The target is cell division protein ZapB from Gemmatimonadota.

Target sequence: MSVYHYERPDQKAMADLEQLLHHLAEELAGWRRRTLKAEAELQEVRANGGVLAGPELNQSRQRVIELEMENQALRQRIDGAKERLKALTGRITFMEQHGGGNAA

Starting binder: MTKEERLAELKEELAYLEKQSAIQEEKFKAYQKLRDKMFEDPKPANSSNRKAAKEFIETALIFMKRLMRILKNAIEATKKQIAALE

The predicted pose of the binder on its target:
């Protein structure tokens, strides 16, 4: 007889999810800092009536494009993490409804 | 299996479950701190990804509470089986 067949949460999958969460939090903080800086630079350009020369304005546009691409990649990583957690949650729900394997 | 062998197996299982429960409690506390840190910023810029990450963290906390409940129930069941044999 064994009481431990509650389908032990996949410890590797849980550790991977925790590492992913940590990584996402760090990535969001870095992206936030860079985005705030880029927005402030563009706001300063607009406040000066757009008098900056074309190369300087092009550098600012390129930074915004790069940050938008980073932002999209972060969304994809967050969505992937959500799907992994959904799968783990579904497994737990199934175990709760069907006795988690051996209930005897 | 002898009564003594069954008791030893159950006591080993209980020790494992109690260790896992303690680990999950520490992880839950760490996730709560991470969530609190993410709410610390009063002016998040371009907040869509930040909101999505907060939703992920809240869902992970719910999952961890369910896991801790499953572990607690398994611990109590194991203790009852040990008591029945002693």
């Amino acid at each position: 007889m064994s009481v431990y067949h509650y389908e032990r949460p996949d410890q590797k999958a849980m550790a991977d999810l925790e590492q992913l969460l940590h990584h996402l939090a760090e990535e969001l903080a870095g992206w936030r800092r860079r985005t705030l800086k880029a927005e402030a630079e563009l706001q300063e350009v607009r406040a000066n009536g757009g008098v900056l020369a074309g190369p300087e304005l092009n550098q600012s546009r390129q930074r915004v494009i790069e940050l938008e691409m980073e932002n999209q990649a972060l969304r994809q990583r967050i969505d992937g993490a959500k799907e992994r957690l959904k799968a783990l949650t579904g497994r737990i729900t199934f175990m709760e409804q069907h006795g988690g394997g051996n209930a005897a | 299996m002898t009564k003594e062998e069954r008791l030893a197996e159950l006591k080993e299982e209980l020790a494992y479950l109690e260790k896992q429960s303690a680990i999950q409690e520490e992880k839950f506390k760490a996730y709560q701190k991470l969530r609190d840190k993410m709410f610390e910023d009063p002016k998040p810029a371009n907040s869509s990804n930040r909101k999505a990450a907060k939703e992920f963290i809240e869902t992970a906390l719910i999952f961890m509470k369910r896991l801790m409940r499953i572990l607690k129930n398994a611990i109590e069941a194991t203790k009852k089986q040990i008591a029945a044999l002693e």

All structures and binding outcomes here are computed predictions, not measurements.

The first step combines Y16F, L34G and E55M. In the binder's first helix, Tyr16 lies against target Arg8 and hydrogen-bonds to Gln11, while Leu34 touches target Leu21 and Ala25. Glu55, in the second helix, pairs with target Lys82. Predicted binding is weaker, so the start remains the running best. The variant cannot be placed reliably, perhaps because it gives up a hydroxyl, a greasy side chain and a charge together.

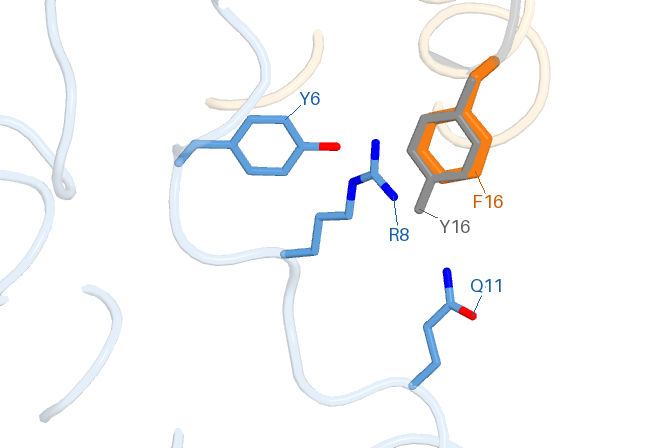
Y16F overlaid on the earlier pose near target Tyr6, Arg8 and Gln11, with the old side chain gray, the new one orange and target residues blue. Here and below, any dashes link polar atoms that lie close in one sampled model; some don't hold up in repeat predictions, and the text doesn't count them.

Next come E13N, F56R and R66A. Binder Glu13 forms a salt bridge with target Arg8, Phe56 rests on target Leu21, Ala81, Lys82 and Leu85, and Arg66 reaches target Ile92, Thr93 and Glu96. The set is predicted to destabilize the complex and is dropped. No dependable pose emerges, though removing salt bridges and putting arginine near Lys82 could both be costly.

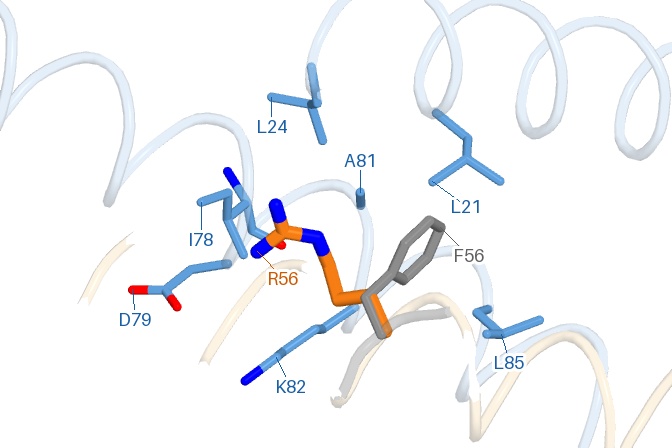
F56R overlaid on the earlier pose, with target Leu21, Ala81, Lys82 and Leu85.

Y16F returns alongside F56Y and I70V. Tyr16 and Phe56 start from the same contacts, and binder Ile70 leans on target Ile92 and Glu96. Predicted binding is reduced, and the start stays. With the pose uncertain, it is unclear which of these conservative changes matters.

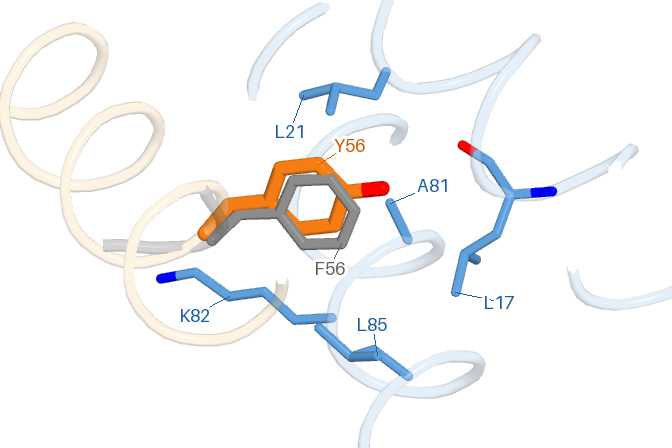
F56Y overlaid on the earlier pose, near target Leu21, Lys82 and Leu85.

R50Q, A53L and F56N all fall in the second helix. Arg50 has no lasting partner, Ala53 only grazes target Leu28 and Ile78, and Phe56 sits between target Leu21 and Leu85. The result is a large predicted gain, and this becomes the running best. Gln50 meets target Leu28, and Leu53 nestles against target Leu24, Ala25 and Ile78. Asn56 keeps target Lys82 and Leu85 and hydrogen-bonds to the backbone of Ile78. Moving bulk from position 56 to 53 may fill the hydrophobic surface better, though no change can be credited alone.

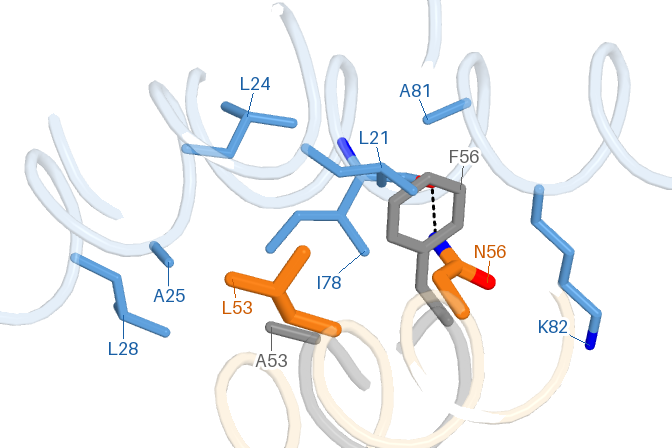
F56N and A53L among target Leu21, Leu24, Ala25, Ile78 and Lys82.

The following step tries Q50R, L67P and A74L. Binder Gln50 touches target Leu28, while Leu67 and Ala74 just brush target Ile92 and Tyr4, respectively. Predicted binding is far weaker, and the changes are discarded. There is no trustworthy pose, but proline is a natural suspect because it disrupts a helix's backbone hydrogen bonds.

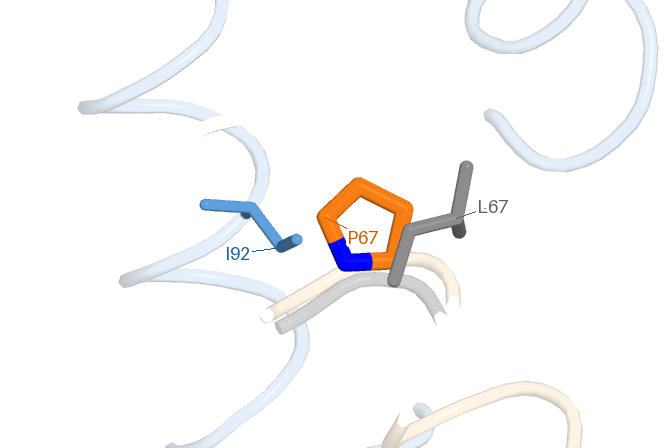
L67P overlaid on the earlier pose beside target Ile92.

Then come Y16R, N49Q and L53F. Binder Tyr16 hydrogen-bonds to target Gln11. Asn49 does so to target Asn71 while touching Leu28, Arg75 and Ile78, and Leu53 covers target Leu24, Ala25 and Ile78. The trio is predicted to be strongly deleterious and is set aside. Its placement is uncertain, but larger side chains at 49 and 53 may crowd a close fit.

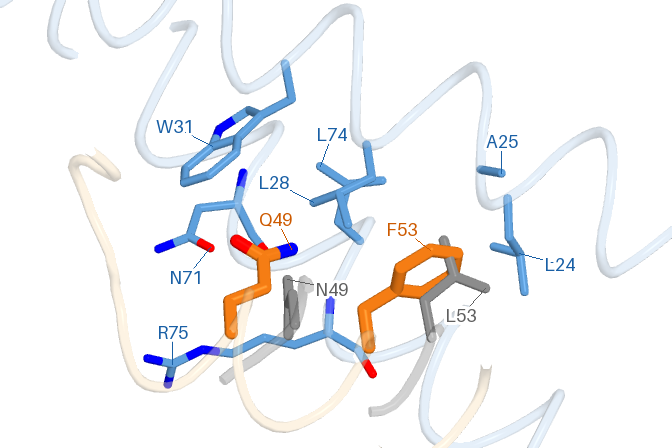
N49Q and L53F with target Leu24, Ala25, Leu28 and Asn71.

N56S, R66T and R69W revisit the second helix. Asn56 bonds to the target backbone at Ile78, Arg66 engages target Ile92, Thr93 and Glu96, and Arg69 has no regular partner. A large predicted loss leaves the running best in place. No convincing pose is found, though serine and threonine may be too short to preserve the old polar links.

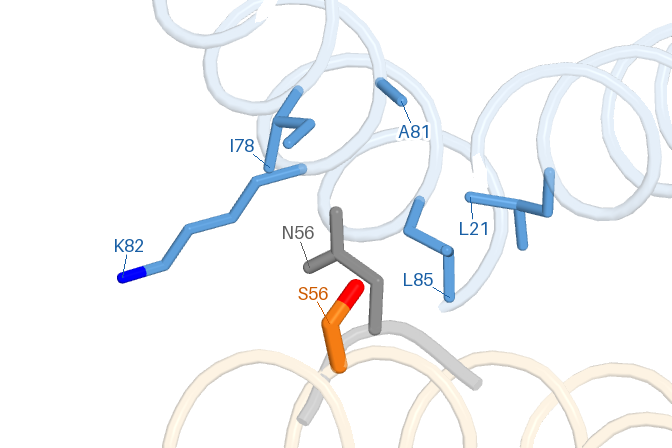
N56S overlaid on the earlier pose, near target Ile78, Lys82 and Leu85.

In the next step, the changes are Q24N, D41K and T59W. Binder Gln24 skims target Glu18, loop residue Asp41 skims target Arg32, and Thr59 rests on target Leu85. Predicted binding is essentially unchanged, and none is kept. Asn24 and Lys41 find no lasting partners, and Trp59 only grazes Leu85, so its bulk seems to go unused.

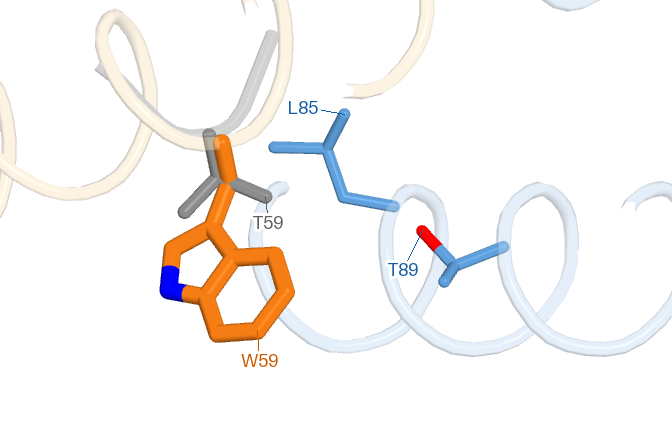
T59W beside target Leu85 and Thr89.

A74V alone enlarges a second-helix residue that lightly touches target Tyr4. It is predicted to be neutral and is not carried forward. Val74 reaches target Val3 and the binder's loop picks up contacts, apparently without adding much.

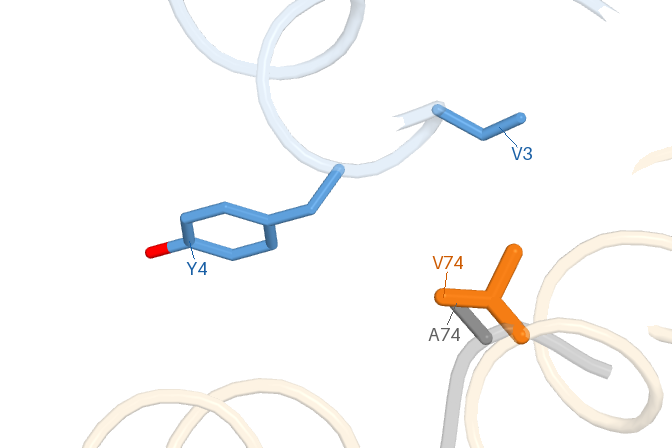
A74V near target Val3 and Tyr4.

Q50T shortens the binder side chain lying on target Leu28. Predicted binding holds about steady, so glutamine stays. Thr50 hardly reaches Leu28, suggesting that this contact contributes little to the previous gain.

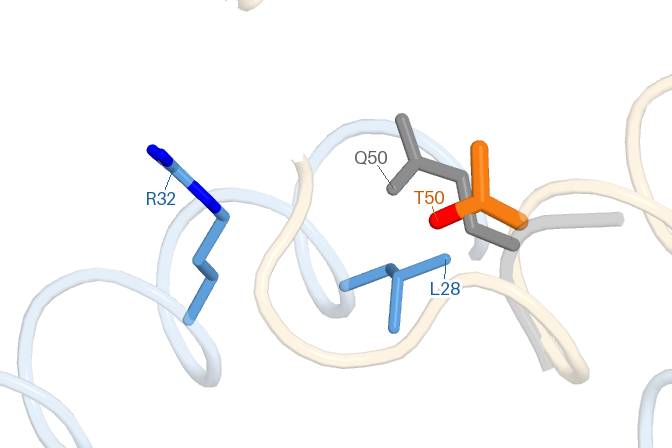
Q50T with target Leu28 and Arg32.

R6Y replaces an arginine early in the first helix that brushes target Met1. The predicted effect is neutral, and the running best stands. Binder Tyr6 makes no consistent contact, so the position probably lies outside the working interface.

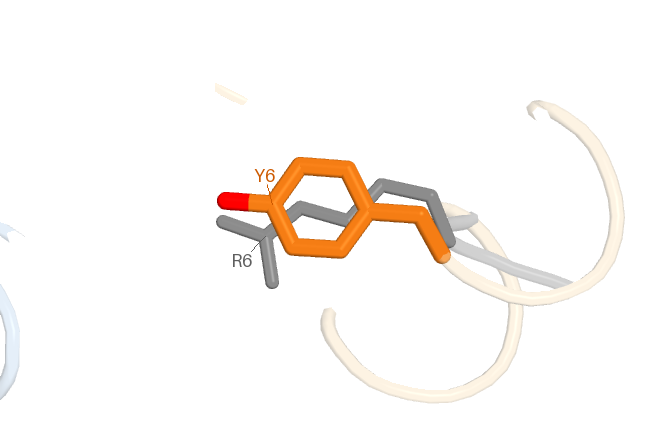
R6Y with the old binder overlaid on the new pose and no target residue close enough to draw.

M64Y puts a ring in the second helix where methionine touches target Met14 and Glu18. Predicted binding is improved, making this the running best. Tyr64 keeps Met14 but not Glu18, and binder Phe63 loses target Thr89. The benefit belongs to this single change, although the contacts do not explain it.

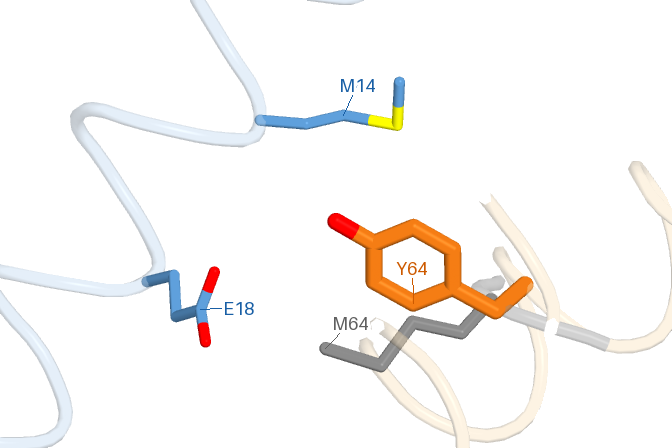
M64Y beside target Met14 and Glu18.

L17N, L34V and L53Q each replace a binder leucine. Leu17 grazes target Val3, Leu34 lies on target Leu21 and His22, and Leu53 meets target Leu24 and Ala25. Predicted binding is weaker, so the leucines stay. Asn17 and Val34 make only glancing contacts, while Gln53 touches target Ile78 and hydrogen-bonds to the backbone of Leu21. New polar links, here and elsewhere, apparently fail to repay the lost hydrophobic packing.

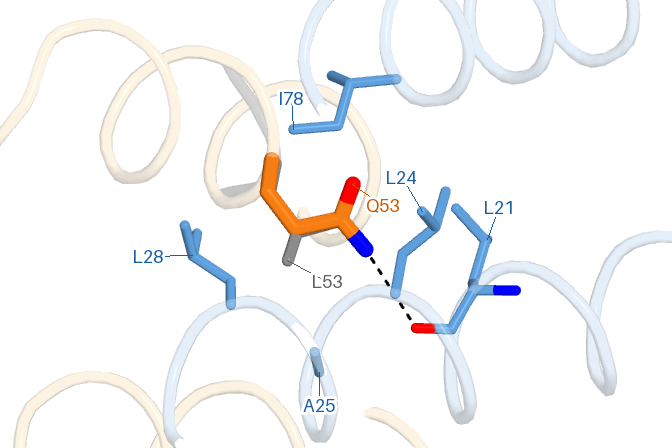
L53Q among target Leu21, Leu24, Ala25 and Ile78.

Another step joins K27I, Y31R and F63Y. Binder Lys27 pairs with target Glu18, Tyr31 bonds to that residue's backbone and covers target Leu21, and Phe63 sits against target Met14, Leu88 and Ile92. The combination is predicted to be deleterious and is dropped. The binder shifts, leaving Ile27 and Arg31 with faint contacts, and its Asp41 loses a salt bridge to target Arg32. Tyr63 hydrogen-bonds to target Thr89, but this may not offset the loosened first helix.

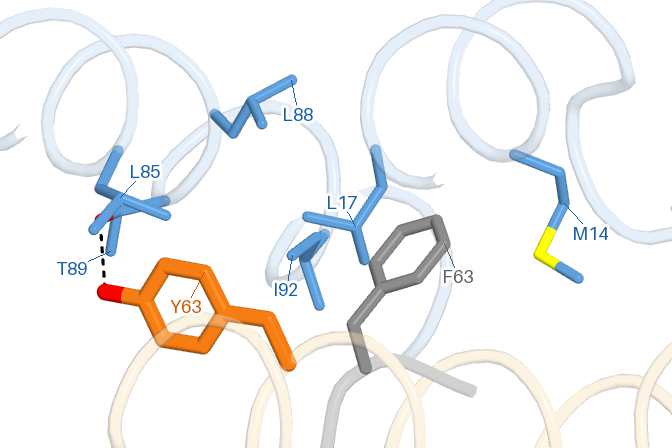
F63Y with target Met14, Leu85, Thr89 and Ile92.

P44F, Q50R and F63L follow. Pro44, in the binder's loop, has no stable target contact. Gln50 touches target Leu28 and hydrogen-bonds to Arg32, and Phe63 lies on target Met14, Leu88 and Ile92. The set is predicted to stabilize the complex and becomes the running best. In a shifted pose, Phe44 spreads over target Trp31, Thr35, Leu36 and Glu39, Arg50 lies on Trp31, and Leu63 meets target Leu17, Thr89 and Ile92. The new aromatic packing is a plausible contributor, though it is not tested alone. Arginine's return also suggests that Q50R was not the main problem alongside L67P.

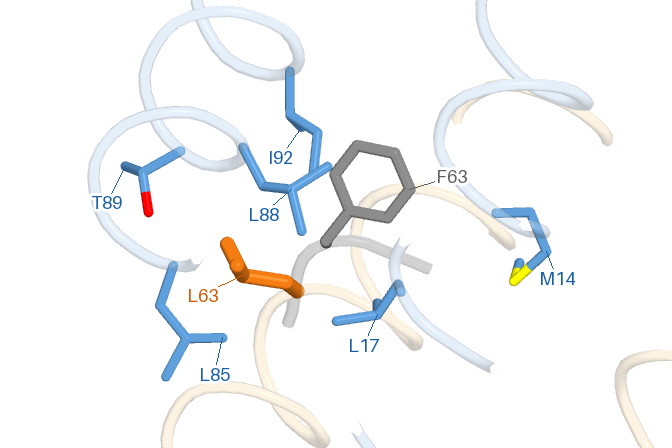
F63L among target Met14, Leu17, Thr89 and Ile92.

Next are K27A, F44D and L71E. Binder Lys27 forms a salt bridge with target Glu18, Phe44 covers the patch around target Trp31, and Leu71 skims target Asp10. Predicted binding is reduced, and the running best holds. The pose moves, with Asp44 pairing with target Arg32, and Glu71 with target Arg8 while bonding to Gln11. These links probably cannot replace the ring's packing and the salt bridge that Ala27 gives up.

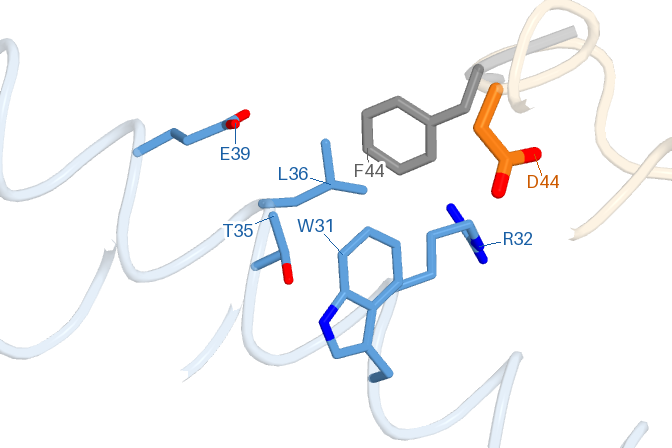
F44D near target Trp31, Arg32, Leu36 and Glu39.

E13K, R50I and I70Q change both helices. Glu13 just reaches target Arg8, Arg50 rests on target Trp31, and Ile70 touches target Asp10, Met95 and Glu96. The outcome is a predicted loss, and the changes are not kept. As the binder shifts, Lys13 meets target Tyr4, Ile50 meets target Leu28, and Gln70 retains only Glu96. Lost packing on Met95 may contribute, as may repulsion between binder Lys43 and target Arg33, now close together.

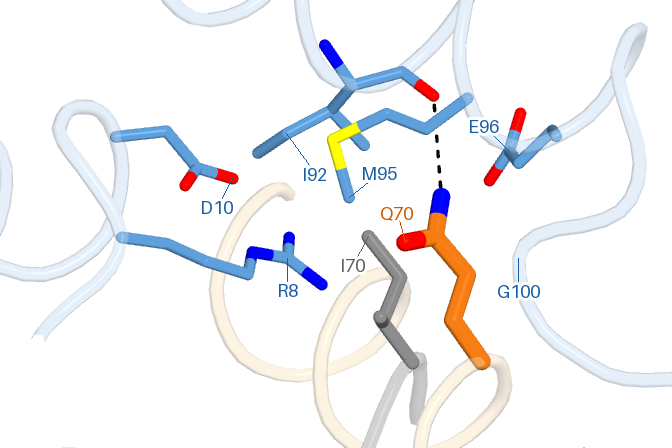
I70Q with target Asp10, Ile92, Met95 and Glu96.

The best design overall carries P44F, A53L, F56N, F63L and M64Y, with position 50 back to arginine. Its predicted binding is far stronger than the start's, and its interface is modelled with confidence.

Final binder: MTKEERLAELKEELAYLEKQSAIQEEKFKAYQKLRDKMFEDPKFANSSNRKALKENIETALILYKRLMRILKNAIEATKKQIAALE

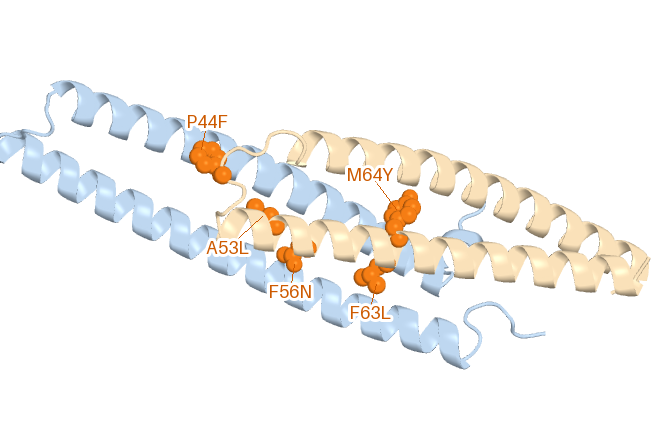
The whole final complex, with the target pale blue, the binder pale orange and side chains that differ from the start as orange spheres.

For this target, the predictions favor a second helix that lays nonpolar side chains along the target's helices: leucine at binder position 53 against target Leu28 and Ile78, leucines at 63 and 67 against Ile92, and isoleucine at 70 against Met95. They also favor aromatic rings at 44, on the target's Trp31 patch, and at 64, on Met14. Only Tyr64 shows its benefit in isolation.

Polar residues complete the modelled fit. Binder Asn49 and Asn56 hydrogen-bond to target Asn71 and the Ile78 backbone, Tyr16 and Tyr31 to target Gln11 and His22, and Lys27 and Arg66 pair with target Glu18 and Glu96. Changes at binder positions 6 and 74 offer little predicted return. With the caution that the losses all come from combined changes, the predictions argue against proline within the second helix, extra bulk at 49 and 53, shortening Arg66, and trading hydrophobic packing for new polar contacts.